# Fitting a helical minibinder to phosphoglycerate mutase

This site on phosphoglycerate mutase from Actinomycetota posed a problem of mixed chemistry. A target helix displayed nonpolar side chains among acidic and basic ones, with polar loops alongside. A binder had to cover the greasy surface without burying charges or hydrogen-bonding groups that lacked partners.

Target sequence: MTTTVLWMRHGTCDDGLRRSGSHARPDSPLTICGTVEAEVTARYLRQRDRLLSLVVPSPLRRARQTASIVAGTLGAHLAEPLAAFAEWCAPYCVLGRNAVEYPPDYQEWRKQRSQEPDSSLPGGESLRAFAERAAEAMTAARSFANENGHVLVVSHRMLIGAVSALNRGYQHPAEIFSHARDFRLAPAQLWSLEQEEHR

The starting design was a 75-residue minibinder that met the site with two helices.

Starting sequence: MKRKLSDKEFDIIARILDKIRELDDGRAERFYAELEEIFKKMLEAGESGDDEAWDELVAKLEEVEAELEALEDED

Predicted complex (target, then binder):
Amino acid sequence: MTTTVLWMRHGTCDDGLRRSGSHARPDSPLTICGTVEAEVTARYLRQRDRLLSLVVPSPLRRARQTASIVAGTLGAHLAEPLAAFAEWCAPYCVLGRNAVEYPPDYQEWRKQRSQEPDSSLPGGESLRAFAERAAEAMTAARSFANENGHVLVVSHRMLIGAVSALNRGYQHPAEIFSHARDFRLAPAQLWSLEQEEHR
Amino acid sequence: MKRKLSDKEFDIIARILDKIRELDDGRAERFYAELEEIFKKMLEAGESGDDEAWDELVAKLEEVEAELEALEDED
């Protein structure tokens, strides 16, 4: 049976904390632009007819809102959120930081994290934990597709980037994380394991 | 509750988003901020039934598209 997993980054979210590389709050909602972005992608998918039967979101508010818009427009079943699809969890010390650069603990962790992939700071995911969770996400997405045929996973840029790294055969947590940090995917943009990107 | 975007308006917006995705990060942020303001005003115009304001905002979207097209010619 032919099955498909499409991945979608959530739409633009309303986070006033940082645009200069800081991490969005877990419950940051979509902006008005973000809702329009999701509607545009949903319209694009509808024009491809009946390819999607299931939409599964990350538990983060912006992903749930995006998934609701897409599922509603397509008449697809909206599944319960799956924690495996959430974004990389950054340490508490960098959430909401002002103009001051990273605190010393974070700067030190950054220098050593590639050589110590199990290390973490409070509230954050180690590089290994993130890589393992991305593997769980990839396995879960394939299971949904095996059961439903054509599935859309609404997730986040770094998580999807880690799935991309795993699909390319990267095994070391530092390499997976580096690939995820450099991964380019615009808000509401589609990505697939066959390296296609759609709207 | 609110006015819906037409297929033509969706097409304009889709083209704008495609073009923004081709920009480097520094310029894309400015366009997203501009779109946010336009869409906010469109929502208000749709809720109040102000068709003239709505049409003016669609024209602003066309201007954004033209600006992005001009940036492509620099490539």

All structures and binding effects described here were computed, and none was measured. Each trial made one swap in the reference, meaning the best design up to that point, and was judged against it.

## The target's 31–33 segment and the V40 face

Trial 1 swapped E to N at position 36, in the binder's second helix. The glutamate had hydrogen-bonded to target T31 and to the backbone of I32 and C33, while resting against T31 and I32. The predicted result was that binding deteriorated sharply, so the swap was dropped. Asparagine reached only target C33, touching it and bonding to its backbone. Being shorter and neutral, it probably could not replace the carboxylate along this segment in the starting design.

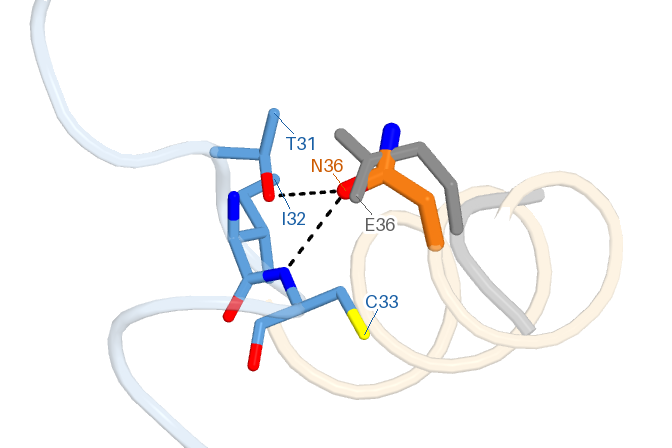
E to N at binder position 36 beside target T31, I32 and C33, with the old side chain gray, the new one orange and target residues blue. Only one of the repeated predictions is pictured each time, with dashes for its possible hydrogen bonds; the description keeps to bonds found in a majority of the models.

Trial 2 swapped E to H at position 36, again replacing the glutamate that held target T31, I32 and C33. In this binder, histidine greatly reduced predicted binding, and E36 stayed. The model could not place the complex reliably, so there were no new contacts to interpret. A rigid ring may have been a poor substitute for a flexible hydrogen-bond acceptor.

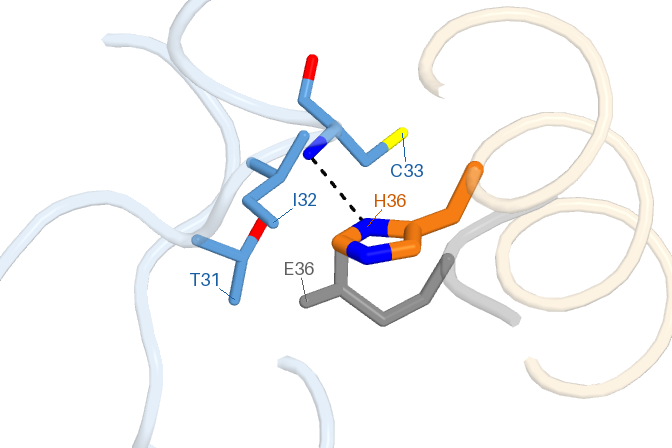
E to H at binder position 36, with target T31, I32 and C33.

Trial 3 swapped A to K at position 14, in the first helix, where alanine had only grazed target V40 and R199. The variant was predicted to associate less readily than the reference and was set aside. Lysine lay against target V40 and Y44, but the salt bridge from binder D18 to target R199 disappeared. The long side chain may have crowded this spot, and its positive charge may also have disturbed the nearby ion pair.

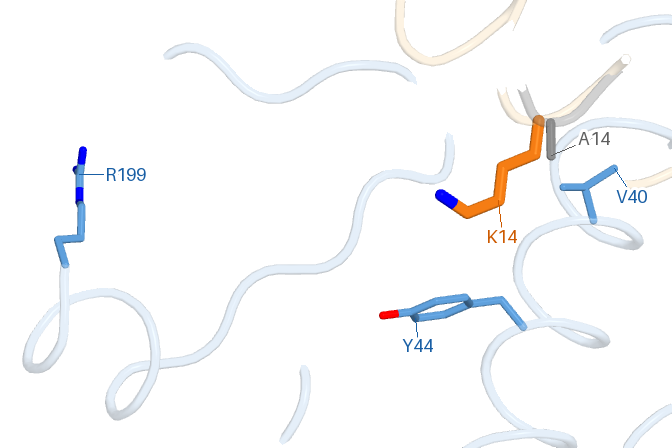
A to K at binder position 14, with target V40, Y44 and R199.

Trial 4 swapped E to T at position 36, the binder's link to target T31 and the I32–C33 backbone. This yielded a looser binder in the prediction, and it was not kept. Threonine merely brushed target C33, and the bridge between binder D18 and target R199 was lost here too. It seemed too short to reach the hydrogen-bonding partners, although the contacts did not explain why it cost less than asparagine had.

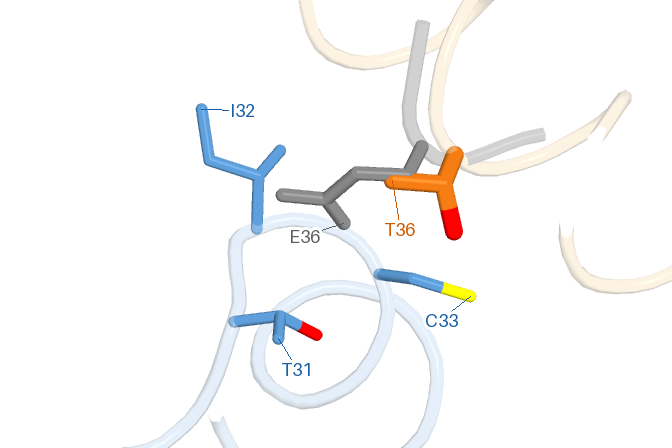
T in place of E at binder position 36, with target T31, I32 and C33.

Trial 5 swapped F to Y at position 10, in the first helix, where the ring had rested on target E39, V40 and R43. Predicted binding improved, and the variant became the reference. Tyrosine preserved that packing and added a hydrogen bond to target E39. The likely benefit was that the ring still covered nonpolar surface while its hydroxyl found an acceptor at the edge.

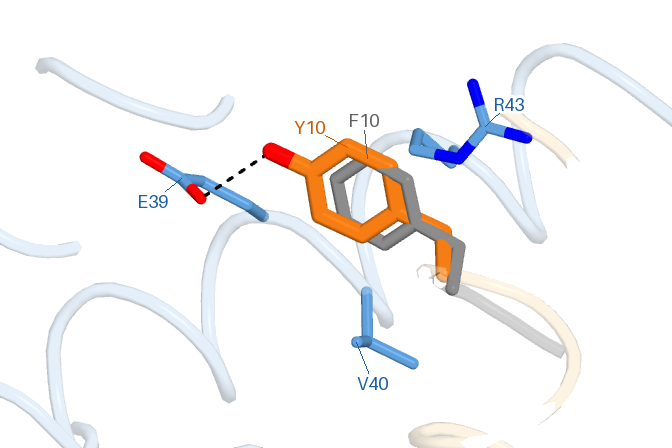
F to Y at binder position 10, with target E39, V40 and R43.

## The binder's loop and first helix

Trial 6 swapped L to A at position 23, a binder loop residue that had no persistent contact with the target. The swap did not appreciably alter predicted binding, so the reference kept L23. Alanine made no lasting contact either, which suggested that this side chain contributed little to recognition.

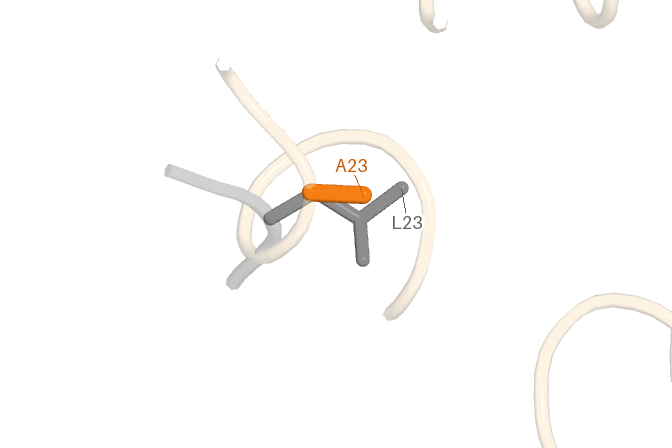
L to A at binder position 23, with no target residue close enough to be drawn.

Trial 7 swapped A to I at position 14, where alanine now made only glancing contact with target V40. The variant was expected to associate far less readily than the reference and was discarded. Isoleucine pressed against V40, but binder Y10 lost its hydrogen bond to target E39. The branched side chain probably shifted the helix, so that a closer contact at one position spoiled the fit a turn away.

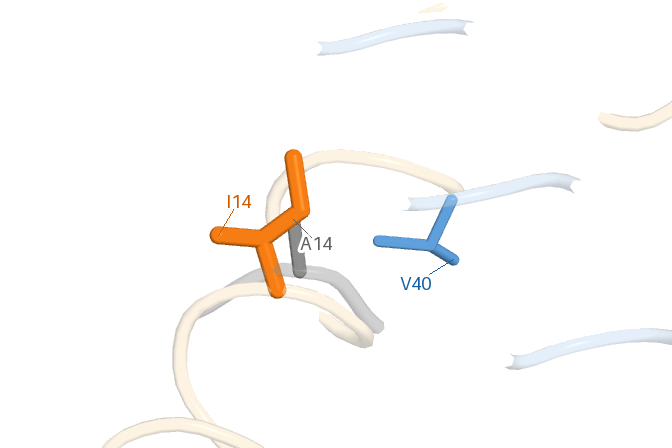
A to I at binder position 14, with target V40.

Trial 8 swapped Y to H at position 10, replacing the ring that packed against target E39, V40 and R43 and hydrogen-bonded to E39. The swap gave a much looser predicted binder, and Y10 remained. Histidine still met target V40 and R43 but lost both the packing and the bond with E39. The smaller, more polar ring apparently could not span the patch that phenylalanine and tyrosine had covered.

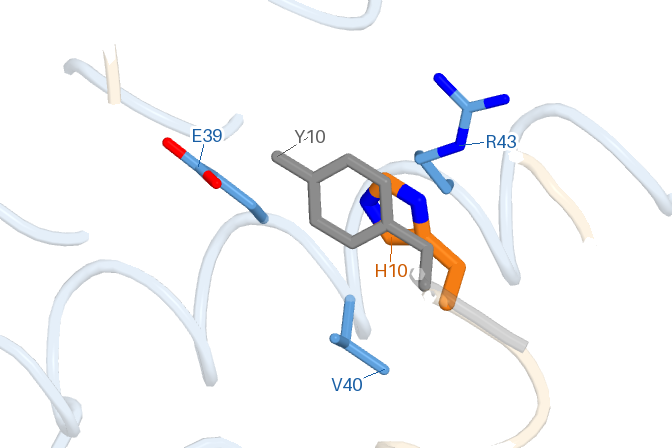
Y to H at binder position 10, with target E39, V40 and R43.

Trial 9 swapped A to M at position 14, the alanine that skimmed target V40. Modelled binding deteriorated steeply, so A14 was retained. Methionine settled against V40, and no lost contact accounted for the decline. Since charged, branched and flexible nonpolar replacements had all fared worse, the simplest inference was that the position had little room beyond a methyl group.

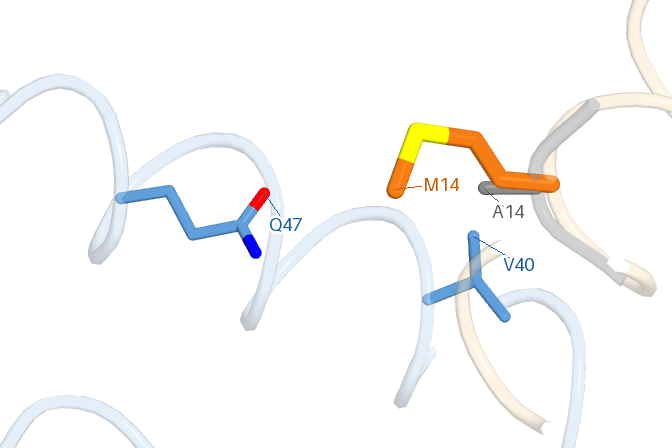
A to M at binder position 14, with target V40 and Q47.

## The second helix, facing target E37 and L17

Trial 10 swapped Y to R at position 32, in the second helix. The tyrosine had hovered near target C33, E37, A186 and P187 without engaging any of them firmly. Arginine boosted predicted binding and was carried into the new reference. It formed a salt bridge with target E37 and lay against P187. Elsewhere, binder E29 gained packing and a hydrogen bond with target S20, and binder E36 came to rest on target L17. Pairing the acid with a long, positive side chain appeared to seat this whole stretch of helix more closely.

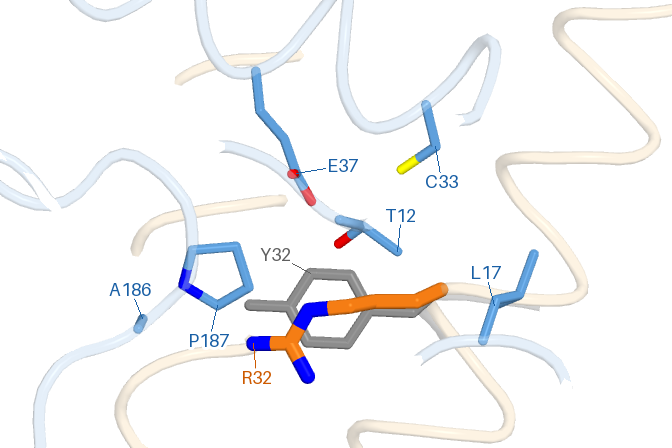
Y to R at binder position 32, with target T12, L17, C33, E37, A186 and P187.

Trial 11 repeated E to N at position 36, now in a binder carrying Y10 and R32. Here the glutamate had touched target L17, I32 and C33 and hydrogen-bonded to T31 and the I32–C33 backbone. The variant was predicted to associate about as readily as the reference, which kept E36. Asparagine lost target T31 but bonded to the backbone of both I32 and C33 and packed against L17 and C33.

The same swap had been very costly in trial 1. Perhaps a better-seated helix now brought the short amide within reach, although the two adopted swaps were not tested separately for this effect. An outcome evidently depended on the design in which the swap was made.

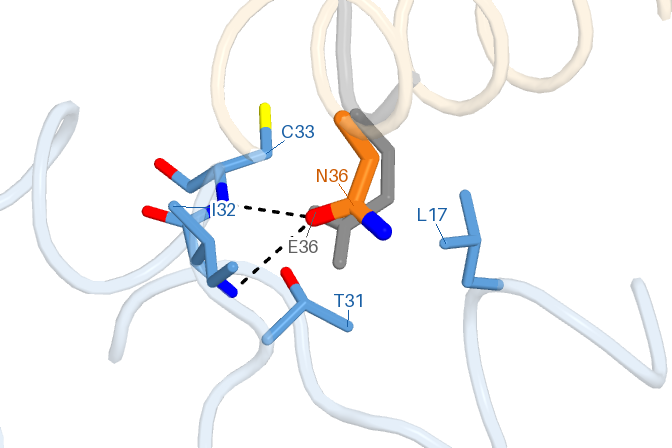
E to N at binder position 36, with target L17, T31, I32 and C33.

Trial 12 swapped E to H at position 29, in the second helix, where glutamate had touched and hydrogen-bonded to target S20. This yielded a tighter predicted binder, which became the reference. Histidine gave up the bond to S20 but stayed against it, while adding packing with target L17 and a hydrogen bond to that residue's backbone. The ring probably suited this spot because it offered both a flat surface and a polar nitrogen.

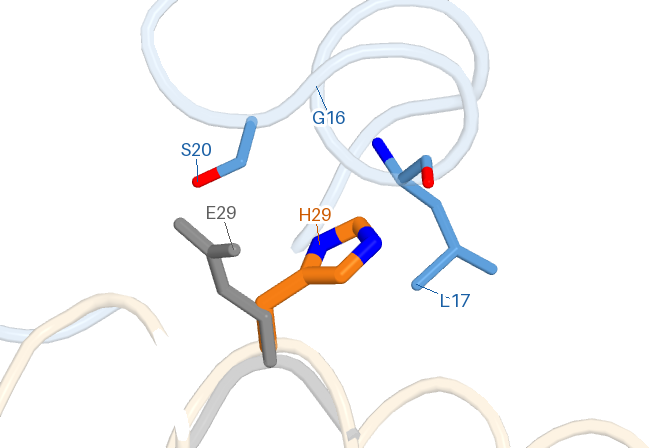
E to H at binder position 29, with target G16, L17 and S20.

## Polar contacts across the site

Trial 13 swapped D to L at position 25, near the start of the second helix, where aspartate had formed a salt bridge with target R184. Computed binding held roughly steady, and D25 stayed. Leucine made only light contact with target S20 and R184. The bridge seemed to be worth little, as is common when water competes for exposed charges.

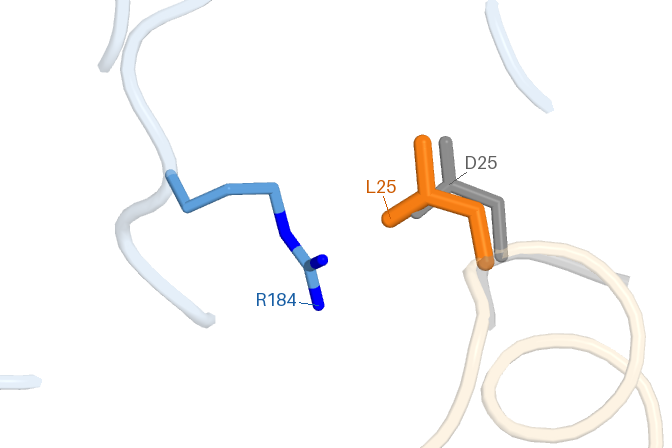
D to L at binder position 25, with target R184.

Trial 14 swapped E to Q at position 36, where glutamate had packed against target L17, T31, I32 and C33 and hydrogen-bonded to the 31–33 segment. Predicted binding was essentially unaltered, and the swap was not adopted. Glutamine kept the backbone bonds to target I32 and C33 and the packing with L17 and C33, but let go of T31. Binder L35 and F39 also lost contact with target C33 and I32, respectively, and the backbone of binder L23 lost a hydrogen bond to target R184. Together with trial 11, this suggested that in these later designs the backbone bonds at position 36 mattered more than its charge.

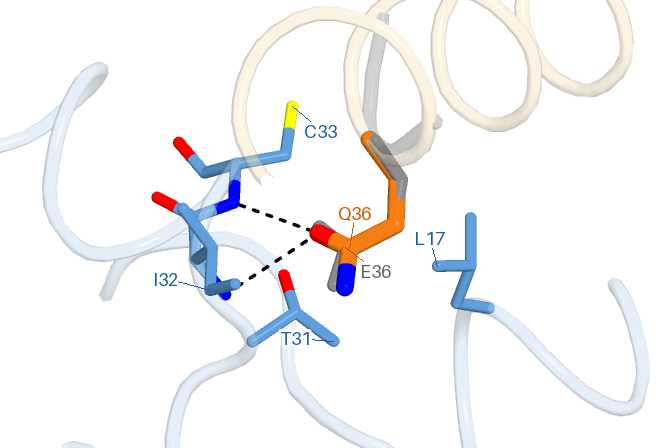
E to Q at binder position 36, with target L17, T31, I32 and C33.

Trial 15 swapped D to E at position 7, in the first helix, where aspartate had paired with target R43. The variant was expected to associate about as readily as the reference, so D7 was left in place. Glutamate made the same salt bridge, presumably because the flexible arginine could accommodate either length of acid.

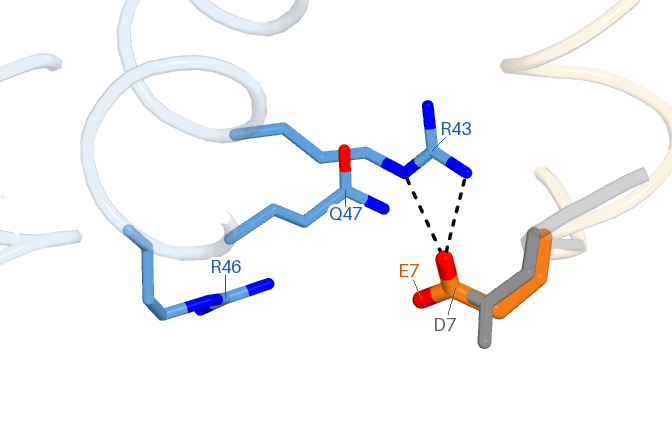
D to E at binder position 7, with target R43, R46 and Q47.

## What this target wants from a binder

The best design came from trial 12 and carried three swaps: F to Y at position 10, Y to R at position 32 and E to H at position 29. It was predicted to bind far better than the start, with a confidently modelled interface.

Final sequence: MKRKLSDKEYDIIARILDKIRELDDGRAHRFRAELEEIFKKMLEAGESGDDEAWDELVAKLEEVEAELEALEDED

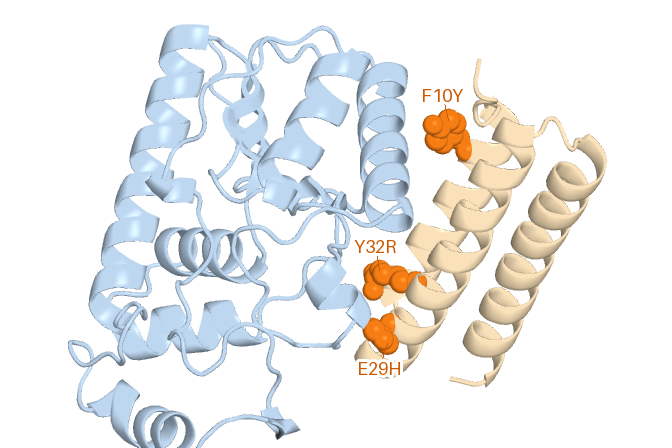
The whole final complex, with the target pale blue, the binder pale orange and the side chains that differ from the start as orange spheres.

The predictions favored side chains that combined packing with a well-placed polar group: tyrosine at binder position 10 for target E39, V40 and R43, arginine at 32 for target E37 and P187, and histidine at 29 for target L17 and S20. Position 36 called for an acceptor able to reach the target's I32–C33 backbone. Glutamate served throughout, while amides matched it only in the later designs.

Binder I13, L17, L35 and F39 supplied nonpolar packing along the target helix, with binder R21 against target A186 and Q189 and binder K40 against target I32, though none of these was varied. Either acid served at binder position 7, and the side chains at 23 and 25 appeared to matter little. The predictions argued against bulky replacements for alanine at 14, histidine at 10 and, at least in the starting design, histidine or a shortened side chain at 36.